User: A tyrosine on a helix lies at the heart of this site on a transposase family protein from Cytophagia. My binder is a nanobody, numbered sequentially rather than by an antibody scheme.

Target: MYPFTVSYQGARQDETSFRKLTGLRPSDFEALHEPFKKVWEDYFSNYTLEGKVRARKASVRRNSIFTNTQEALFFALVYFKGTVLQEKLASQFNIDQPKASKYLFLMRRLLSDTLKENQKILPKPKLERIKQAISVYATAC

Starting binder: QVQLVESGGGLVQPGRSLRLSCAASGYTEPPLIMAWYRQAPGKQRELVASIFSGGSTNYADSVKGRFTISRDNGKNTVYLQMNSLKPEDTAVYYCNVRFPSYWGQGTQVTVSS

Co-folded model of the target and the binder:
Amino acid sequence: MYPFTVSYQGARQDETSFRKLTGLRPSDFEALHEPFKKVWEDYFSNYTLEGKVRARKASVRRNSIFTNTQEALFFALVYFKGTVLQEKLASQFNIDQPKASKYLFLMRRLLSDTLKENQKILPKPKLERIKQAISVYATAC
Amino acid sequence: QVQLVESGGGLVQPGRSLRLSCAASGYTEPPLIMAWYRQAPGKQRELVASIFSGGSTNYADSVKGRFTISRDNGKNTVYLQMNSLKPEDTAVYYCNVRFPSYWGQGTQVTVSS
């Protein structure tokens, strides 16, 4: 039996755990994931983690520590909500510190953009809670 | 409401310089990417230069060494210093920001003797 780790794949198996970790029902998560994926892919198809423009637009390079965009969104929601100690969450995703800061900066900005452009995709209280949670990190990251 | 206001365009002789400015208002933190595009009559709009909030820059090959992009995050303003202008640089220059994404209305630059 594998030890349980905090991940989208693991948490997705139990709706109660998923909701506690992310603050969202699985259906709300997938609704948010749809536009988040578009924003994420738009960014990384055009830009590197450091903001350099990619020379080959059609040749998207995976410089992601996340298996897919669902894992990226899951990490961001759990991290910014603070449900799990942040050092523990980062350790479970095997994120080194130099890349973690850059990813968290981008995740906050891309998630913020996603929420701003999609004001009706979640119930208003959930939308506002996420906006508030990420606003704490506007100057830190 | 986000607004982008370009300024600094005009008519100049070849070899001269112009400095474009674009002031962005209506958002709470500086855009992740600020950029200048241009479109000459009958041609597709093309990227001239871009700058990331962390300072990384990119330039079209046709302007490298002549144009310099910079930004002032405190004023939410992006600049394009255009030196050694050529007739081929004649175009409408558009300010663009990304994440979030907005476009300015454009400013005309004409390089002619």
């Amino acid at each position: 039996m594998y030890p349980f780790t905090v991940s989208y794949q693991g948490a997705r198996q139990d709706e109660t755990s998923f909701r506690k970790l992310t603050g969202l029902r699985p259906s709300d998560f997938e609704a948010l994931h749809e536009p988040f994926k578009k924003v994420w892919e738009d960014y990384f198809s055009n830009y590197t983690l450091e903001g350099k423009v990619r020379a080959r637009k059609a040749s998207v390079r995976r410089n992601s520590i996340f298996t897919n965009t669902q894992e990226a969104l899951f990490f961001a929601l759990v991290y910014f909500k603070g449900t799990v100690l942040q050092e523990k969450l980062a350790s479970q995703f095997n994120i080194d510190q130099p890349k973690a800061s850059k990813y968290l900066f981008l995740m906050r900005r891309l998630l913020s953009d996603t929420l701003k452009e999609n004001q009706k995709i979640l119930p208003k209280p959930k939308l506002e809670r996420i906006k508030q949670a990420i606003s704490v990190y506007a100057t830190a990251c | 409401q986000v607004q982008l206001v370009e300024s600094g365009g005009g008519l100049v002789q070849p070899g001269r310089s112009l400095r474009l400015s674009c002031a962005a208002s209506g958002y709470t933190e500086p855009p992740l990417i600020m950029a200048w595009y241009r479109q000459a009559p009958g041609k597709q709009r093309e990227l001239v230069a871009s700058i990331f909030s962390g300072g990384s820059t990119n330039y079209a090959d046709s302007v490298k060494g002549r144009f310099t992009i910079s930004r002032d995050n405190g004023k939410n303003t992006v600049y394009l210093q255009m030196n050694s202008l050529k007739p081929e640089d004649t175009a409408v220059y558009y300010c663009n920001v990304r994440f979030p994404s907005y476009w300015g209305q454009g400013t005309q630059v004409t390089v002619s003797s």

Advisor: That is target Tyr43, touched by binder Leu32 in CDR1 and Phe99 in CDR3. Nothing here is measured; every structure and effect on binding is a model's prediction. Each round changes the best binder so far, the template.

User: Leu32 touches target Tyr43, Phe105, Leu106 and Arg109; Phe99 touches Val39, Asp42, Tyr43, Tyr47 and Leu110; CDR2's Ser50 grazes Val53. Do Leu32Tyr, Ser50Glu and Phe99Tyr make a weaker binder?

Advisor: Yes, far weaker in prediction. No reliable pose emerges, so contacts cannot explain why.

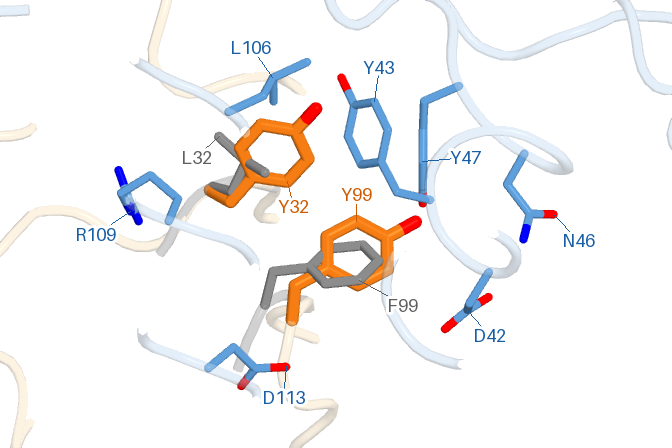
Phe99Tyr and Leu32Tyr overlaid near target Asp42, Tyr43 and Tyr47, with old side chains gray, new ones orange and target residues blue. Dashes in these pictures mark polar contacts in a single prediction; some don't hold up in repeat predictions, and the text doesn't count them.

User: Would Ser50Leu and Phe99Asp, at two of those positions, strengthen the grip?

Advisor: No, the predicted grip weakens greatly, with no dependable placement. Burying a carboxylate beside target Asp42 is plausibly costly.

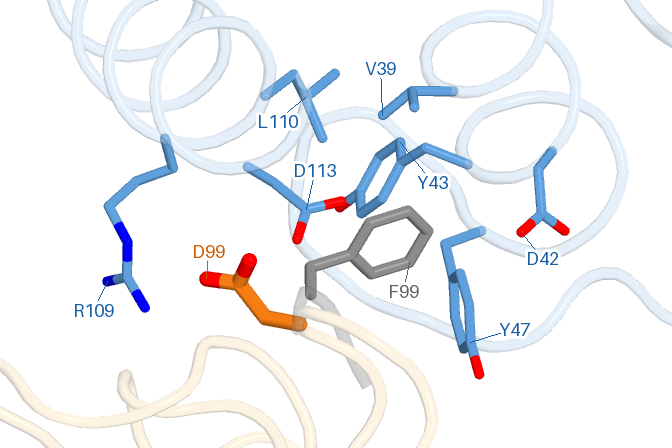
Phe99Asp overlaid near target Val39, Asp42 and Leu110.

User: Phe52 rests on target Glu50 and Gly51, Asn58 on Val53, and Pro100 skims Asp113, Lys116 and Glu117. Will the target be bound less tightly after Phe52Trp, Asn58Val and Pro100Arg?

Advisor: Yes, much less tightly, the model predicts. The pose is uncertain; losing proline may loosen CDR3.

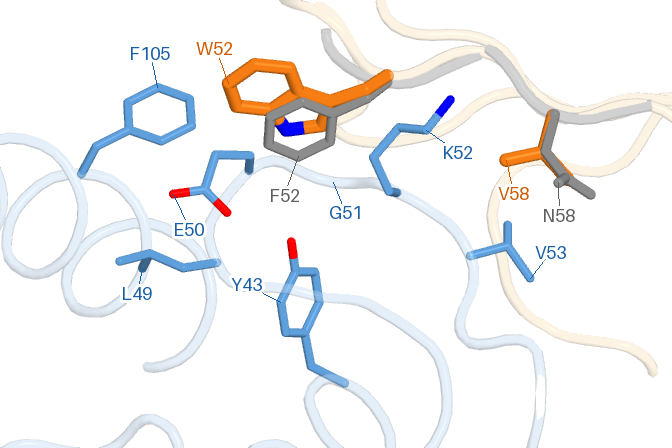
Phe52Trp and Asn58Val overlaid near target Glu50, Gly51 and Val53.

User: Ile33 lies against target Tyr47, Leu32 against the helices and Phe52 against the loop. Do Leu32Asp, Ile33Leu and Phe52Leu weaken binding?

Advisor: Yes, predicted binding falls steeply, without a trustworthy pose. Aspartate probably suits leucine's largely hydrophobic surroundings poorly.

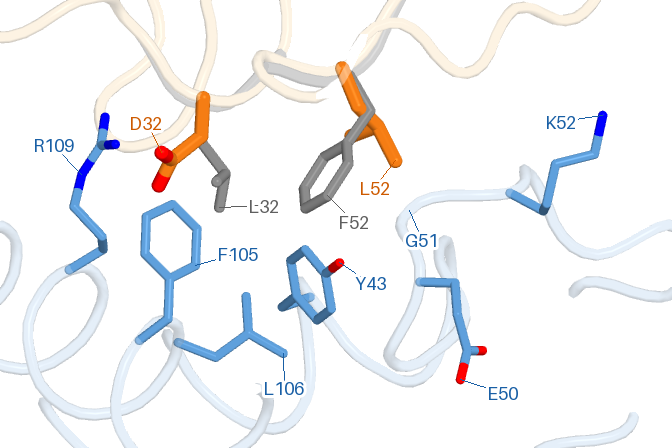
Leu32Asp and Phe52Leu overlaid near target Tyr43, Gly51 and Leu106.

User: Glu29 and Arg98 form salt bridges with target Arg108 and Asp42, respectively. Would Glu29Ile and Arg98Tyr strengthen the grip?

Advisor: No, the modelled grip is far weaker and the placement unclear. Removing both charge pairs is a likely cause.

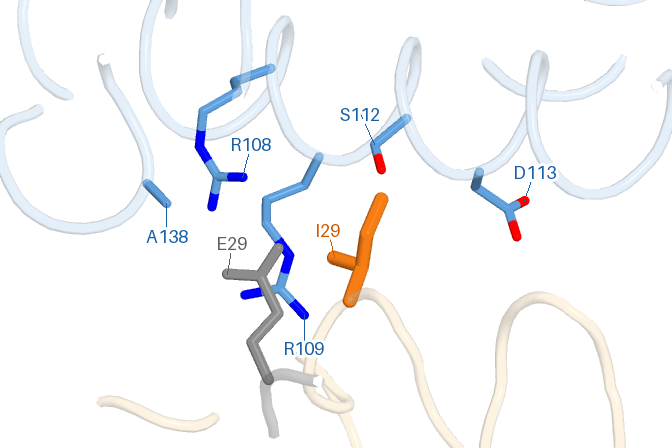
Glu29Ile overlaid near target Arg108 and Arg109.

User: Ser53 grazes target Phe105, while Phe52 meets the loop and Phe99 the Tyr43 patch. Will binding be looser after Phe52Leu, Ser53Ile and Phe99Tyr?

Advisor: No, it is predicted to be tighter, and this becomes the template. Leu52 meets target Tyr47, Gly51 and Lys52, and Ile53 takes over Phe105 from binder Leu32. Tyr99 sits among target Val39, Tyr43, Arg109, Leu110 and Asp113, hydrogen bonding to Asp42. A ring with a polar tip seems suited to that partly acidic pocket, though no change is isolated.

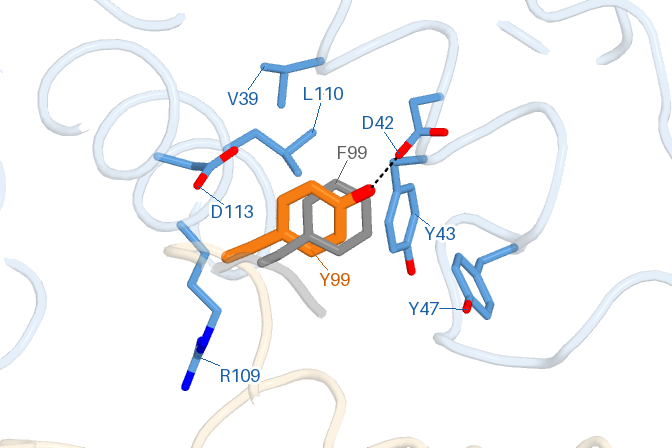
Phe99Tyr with target Asp42, Tyr43 and Asp113.

User: Ser50 now grazes target Tyr47; Ser56 touches Lys52 and hydrogen bonds to Val53's backbone. Do Ser50Tyr and Ser56Trp make a weaker binder?

Advisor: Yes, far weaker by prediction, with no settled pose. Two large rings may crowd the target loop, and Ser56's hydroxyl is gone.

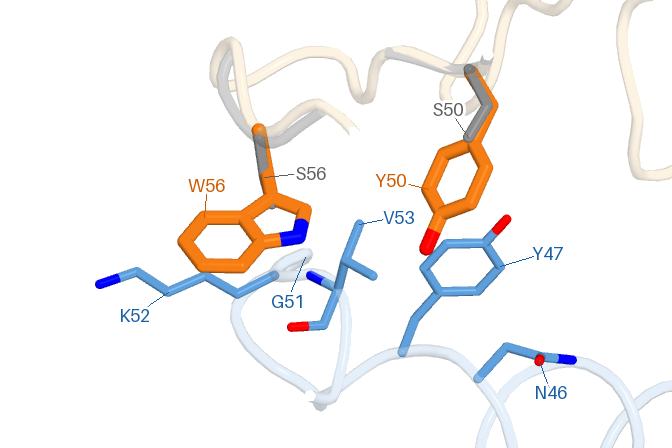
Ser56Trp and Ser50Tyr overlaid near target Tyr47, Lys52 and Val53.

User: Leu32 now touches target Tyr43 and Arg109, and Tyr102 touches Lys116. Would Leu32Phe and Tyr102Asp strengthen the grip?

Advisor: No, the computed grip weakens sharply. Phe32 adds target Gly51, Phe105 and Leu106, but Asp102 hardly reaches Lys116, and binder Pro100 leaves target Ser112. The CDR3 losses may contribute.

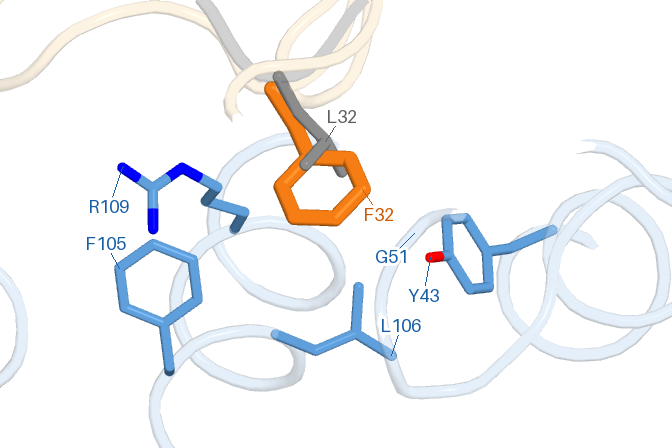
Leu32Phe with target Tyr43, Gly51 and Phe105.

User: Will the target be held less tightly if Leu32Phe comes with Ser56Ile, replacing the serine bonded to target Val53?

Advisor: Yes, far less tightly in the model. Phe32 again adds target Phe105 and Leu106, but Ile56 lacks the hydrogen bond, and binder Leu52 and Ile53 lose Lys52 and Phe105, respectively. Extra packing apparently cannot offset a disturbed CDR2, or phenylalanine itself fits poorly.

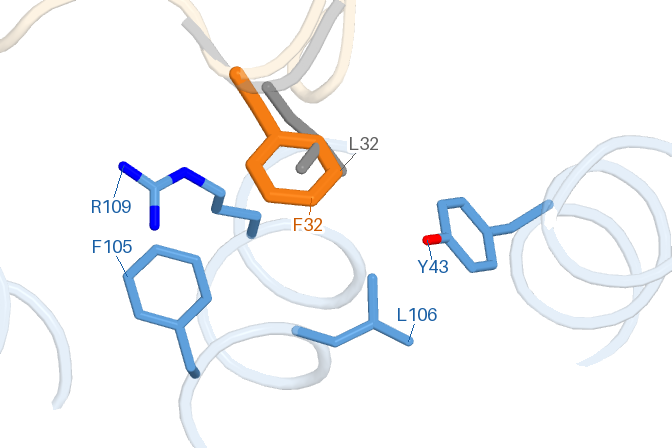
Leu32Phe with target Phe105, Leu106 and Arg109.

User: With Ser50 beside target Tyr47 and Tyr99 bonded to Asp42, do Ser50Ile and Tyr99Leu weaken binding?

Advisor: Yes, expected binding is much weaker, and no convincing pose forms. Losing tyrosine's ring and hydroxyl may be responsible.

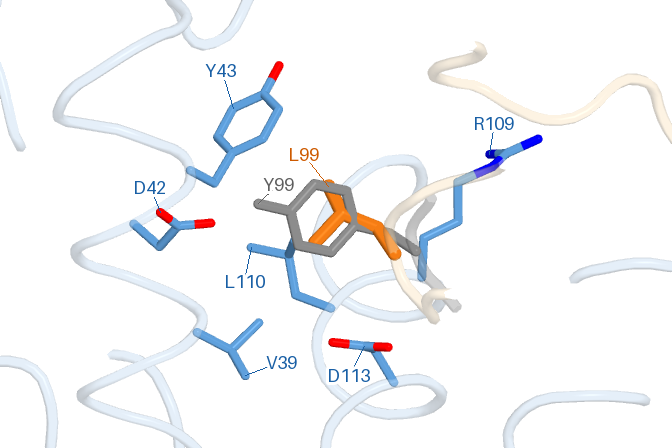
Tyr99Leu overlaid near target Asp42, Tyr43 and Leu110.

User: Would Leu32Tyr and Ser50Glu strengthen the grip, where leucine touches target Tyr43 and Arg109 and serine skims Tyr47?

Advisor: Yes, predicted binding strengthens greatly, making this the template. Tyr32 hydrogen bonds to target Tyr43 and adds Phe105 and Leu106, while binder Glu50 and Arg98 both hydrogen bond to Tyr47. Those gains apparently outweigh Ile53's lost packing against target Phe105, and Glu29's packing and Pro30's backbone bond lost at Arg109. The first round's variant differs only in lacking Leu52 and Ile53, so the benefit seems to depend on that CDR2 setting.

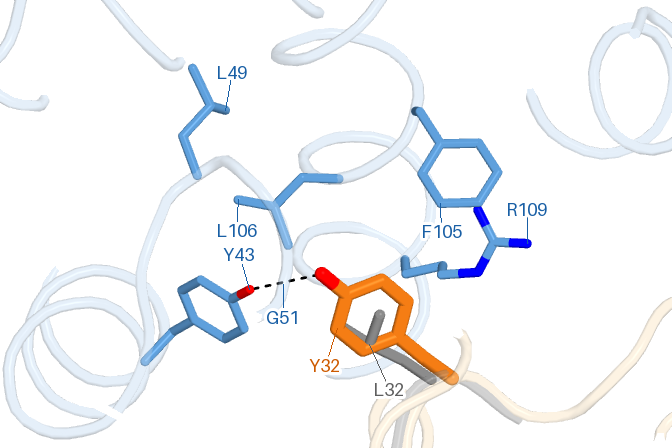
Leu32Tyr with target Tyr43, Phe105 and Leu106.

User: Will binding be looser after Glu50Met and Arg98Trp replace both hydrogen-bond partners of target Tyr47?

Advisor: Yes, much looser in prediction, with the pose unresolved. That tyrosine probably needs polar partners more than added hydrophobic bulk.

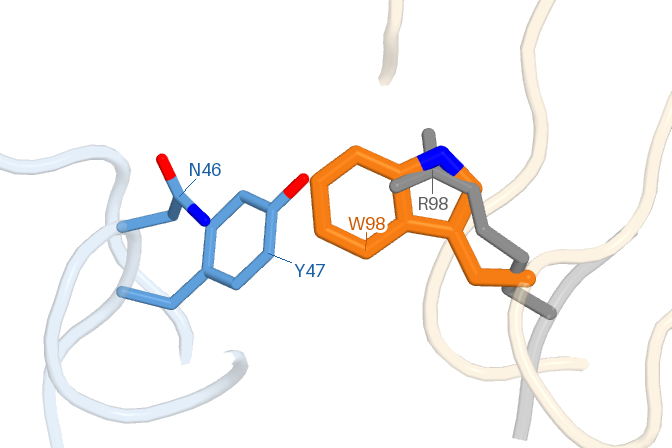
Arg98Trp overlaid near target Asn46 and Tyr47.

User: Thr57 grazes target Val53, Ser56 bonds to its backbone, and Tyr99 bonds to Asp42. Do Ser56Trp, Thr57Val and Tyr99Trp make a weaker binder?

Advisor: Yes, far weaker as modelled, and it docks differently. Trp56 meets target Tyr43, Tyr47, Gly51 and Arg109, Val57 has no steady partner, and Trp99 moves to target Ser101, Lys102 and Phe105. The tryptophans may be too large for the template's arrangement.

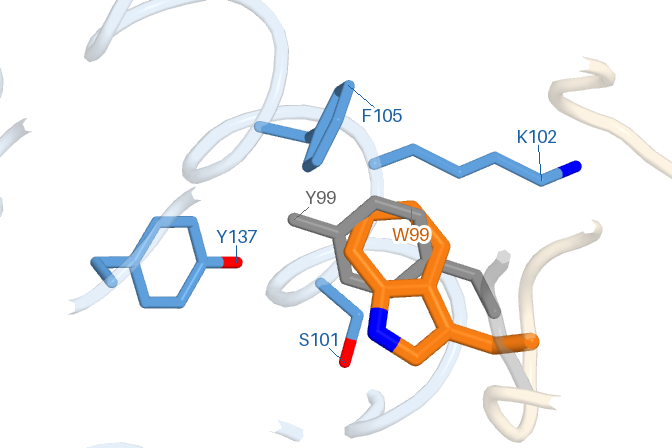
Tyr99Trp near target Ser101, Lys102 and Phe105, with the template overlaid.

User: Thr57 and Asn58 border target Val53, and Arg98 bonds to Tyr47. Would Thr57Val, Asn58Val and Arg98Glu strengthen the grip?

Advisor: No, the predicted grip is far weaker, with no clear docking. Glu98 might be repelled by target Asp42 or binder Glu50.

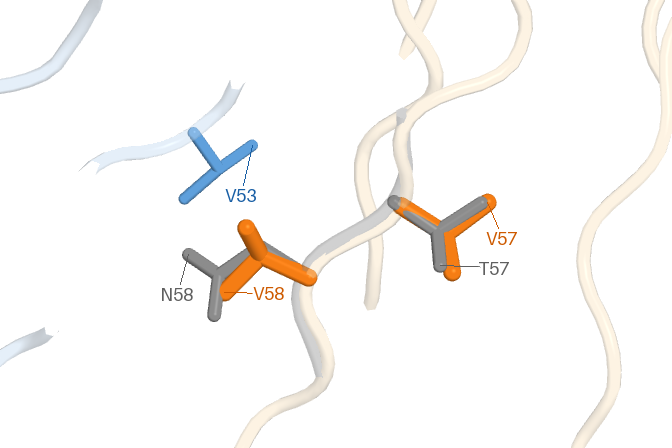
Asn58Val and Thr57Val overlaid near target Val53.

User: Ile53 skims target Phe105 and Arg109; Pro100 touches Ser112, Asp113 and Lys116; binder Ser101 makes backbone hydrogen bonds to the latter two. Will binding be looser after Ile53Tyr, Pro100Leu and Ser101Tyr?

Advisor: Yes, much looser, the model suggests, offering no firm pose. Larger residues may spoil CDR3's fit along the helix.

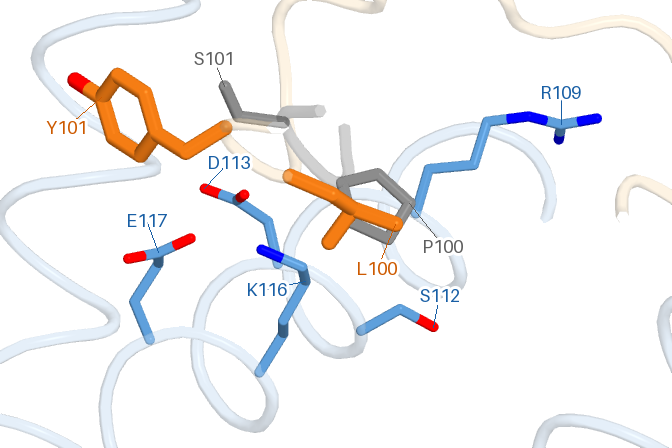
Ser101Tyr and Pro100Leu overlaid near target Ser112, Asp113 and Lys116.

User: Binder Glu50 and Leu52 both contact target Tyr47. Do Glu50Lys and Leu52Ile weaken binding?

Advisor: Yes, computed binding drops heavily, and placement is unreliable. Reversing the charge may disrupt the bonds around Tyr47, though isoleucine's branching could also matter.

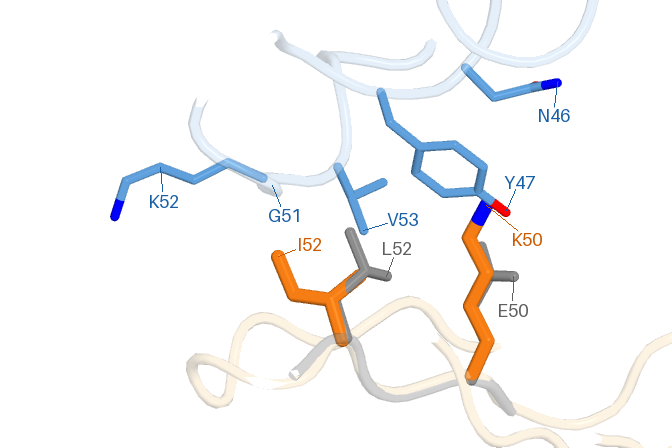
Leu52Ile and Glu50Lys overlaid near target Tyr47, Gly51 and Lys52.

User: Which design comes out best?

Advisor: The one carrying Leu32Tyr, Ser50Glu, Phe52Leu, Ser53Ile and Phe99Tyr. It is predicted to bind far better than the start, with a confidently modelled interface.

Final binder: QVQLVESGGGLVQPGRSLRLSCAASGYTEPPYIMAWYRQAPGKQRELVAEILIGGSTNYADSVKGRFTISRDNGKNTVYLQMNSLKPEDTAVYYCNVRYPSYWGQGTQVTVSS

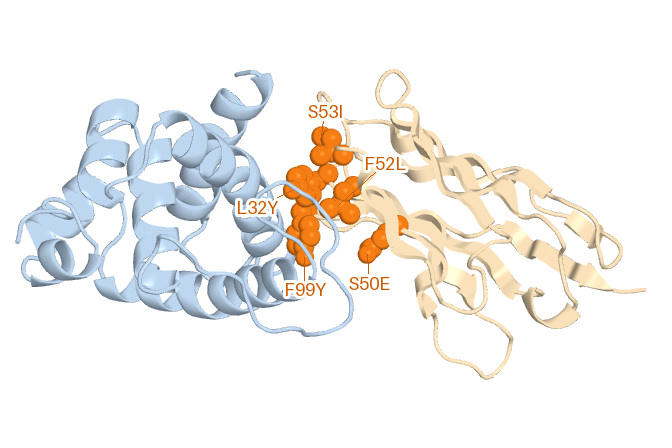
The whole complex, target pale blue and binder pale orange, with changed side chains as orange spheres.

User: What does this target want from a binder?

Advisor: The predictions favor packing combined with hydrogen bonds: tyrosines at binder positions 32 and 99, bonded to target Tyr43 and Asp42, and polar Glu50 and Arg98 around target Tyr47. Along the target loop they favor a moderately sized Leu52 and a small, hydrogen-bonding Ser56. At the edges, acidic Glu29 pairs with target Arg108 and Arg109, while binder Pro100, Ser101 and Tyr102 follow the helix bearing Lys116.

They disfavor aspartate at 32 or 99, bulk at 56, stripping Tyr47 of its polar partners, and adding contact at the cost of hydrogen bonds. Because the changes come in groups, each single-position preference remains an inference.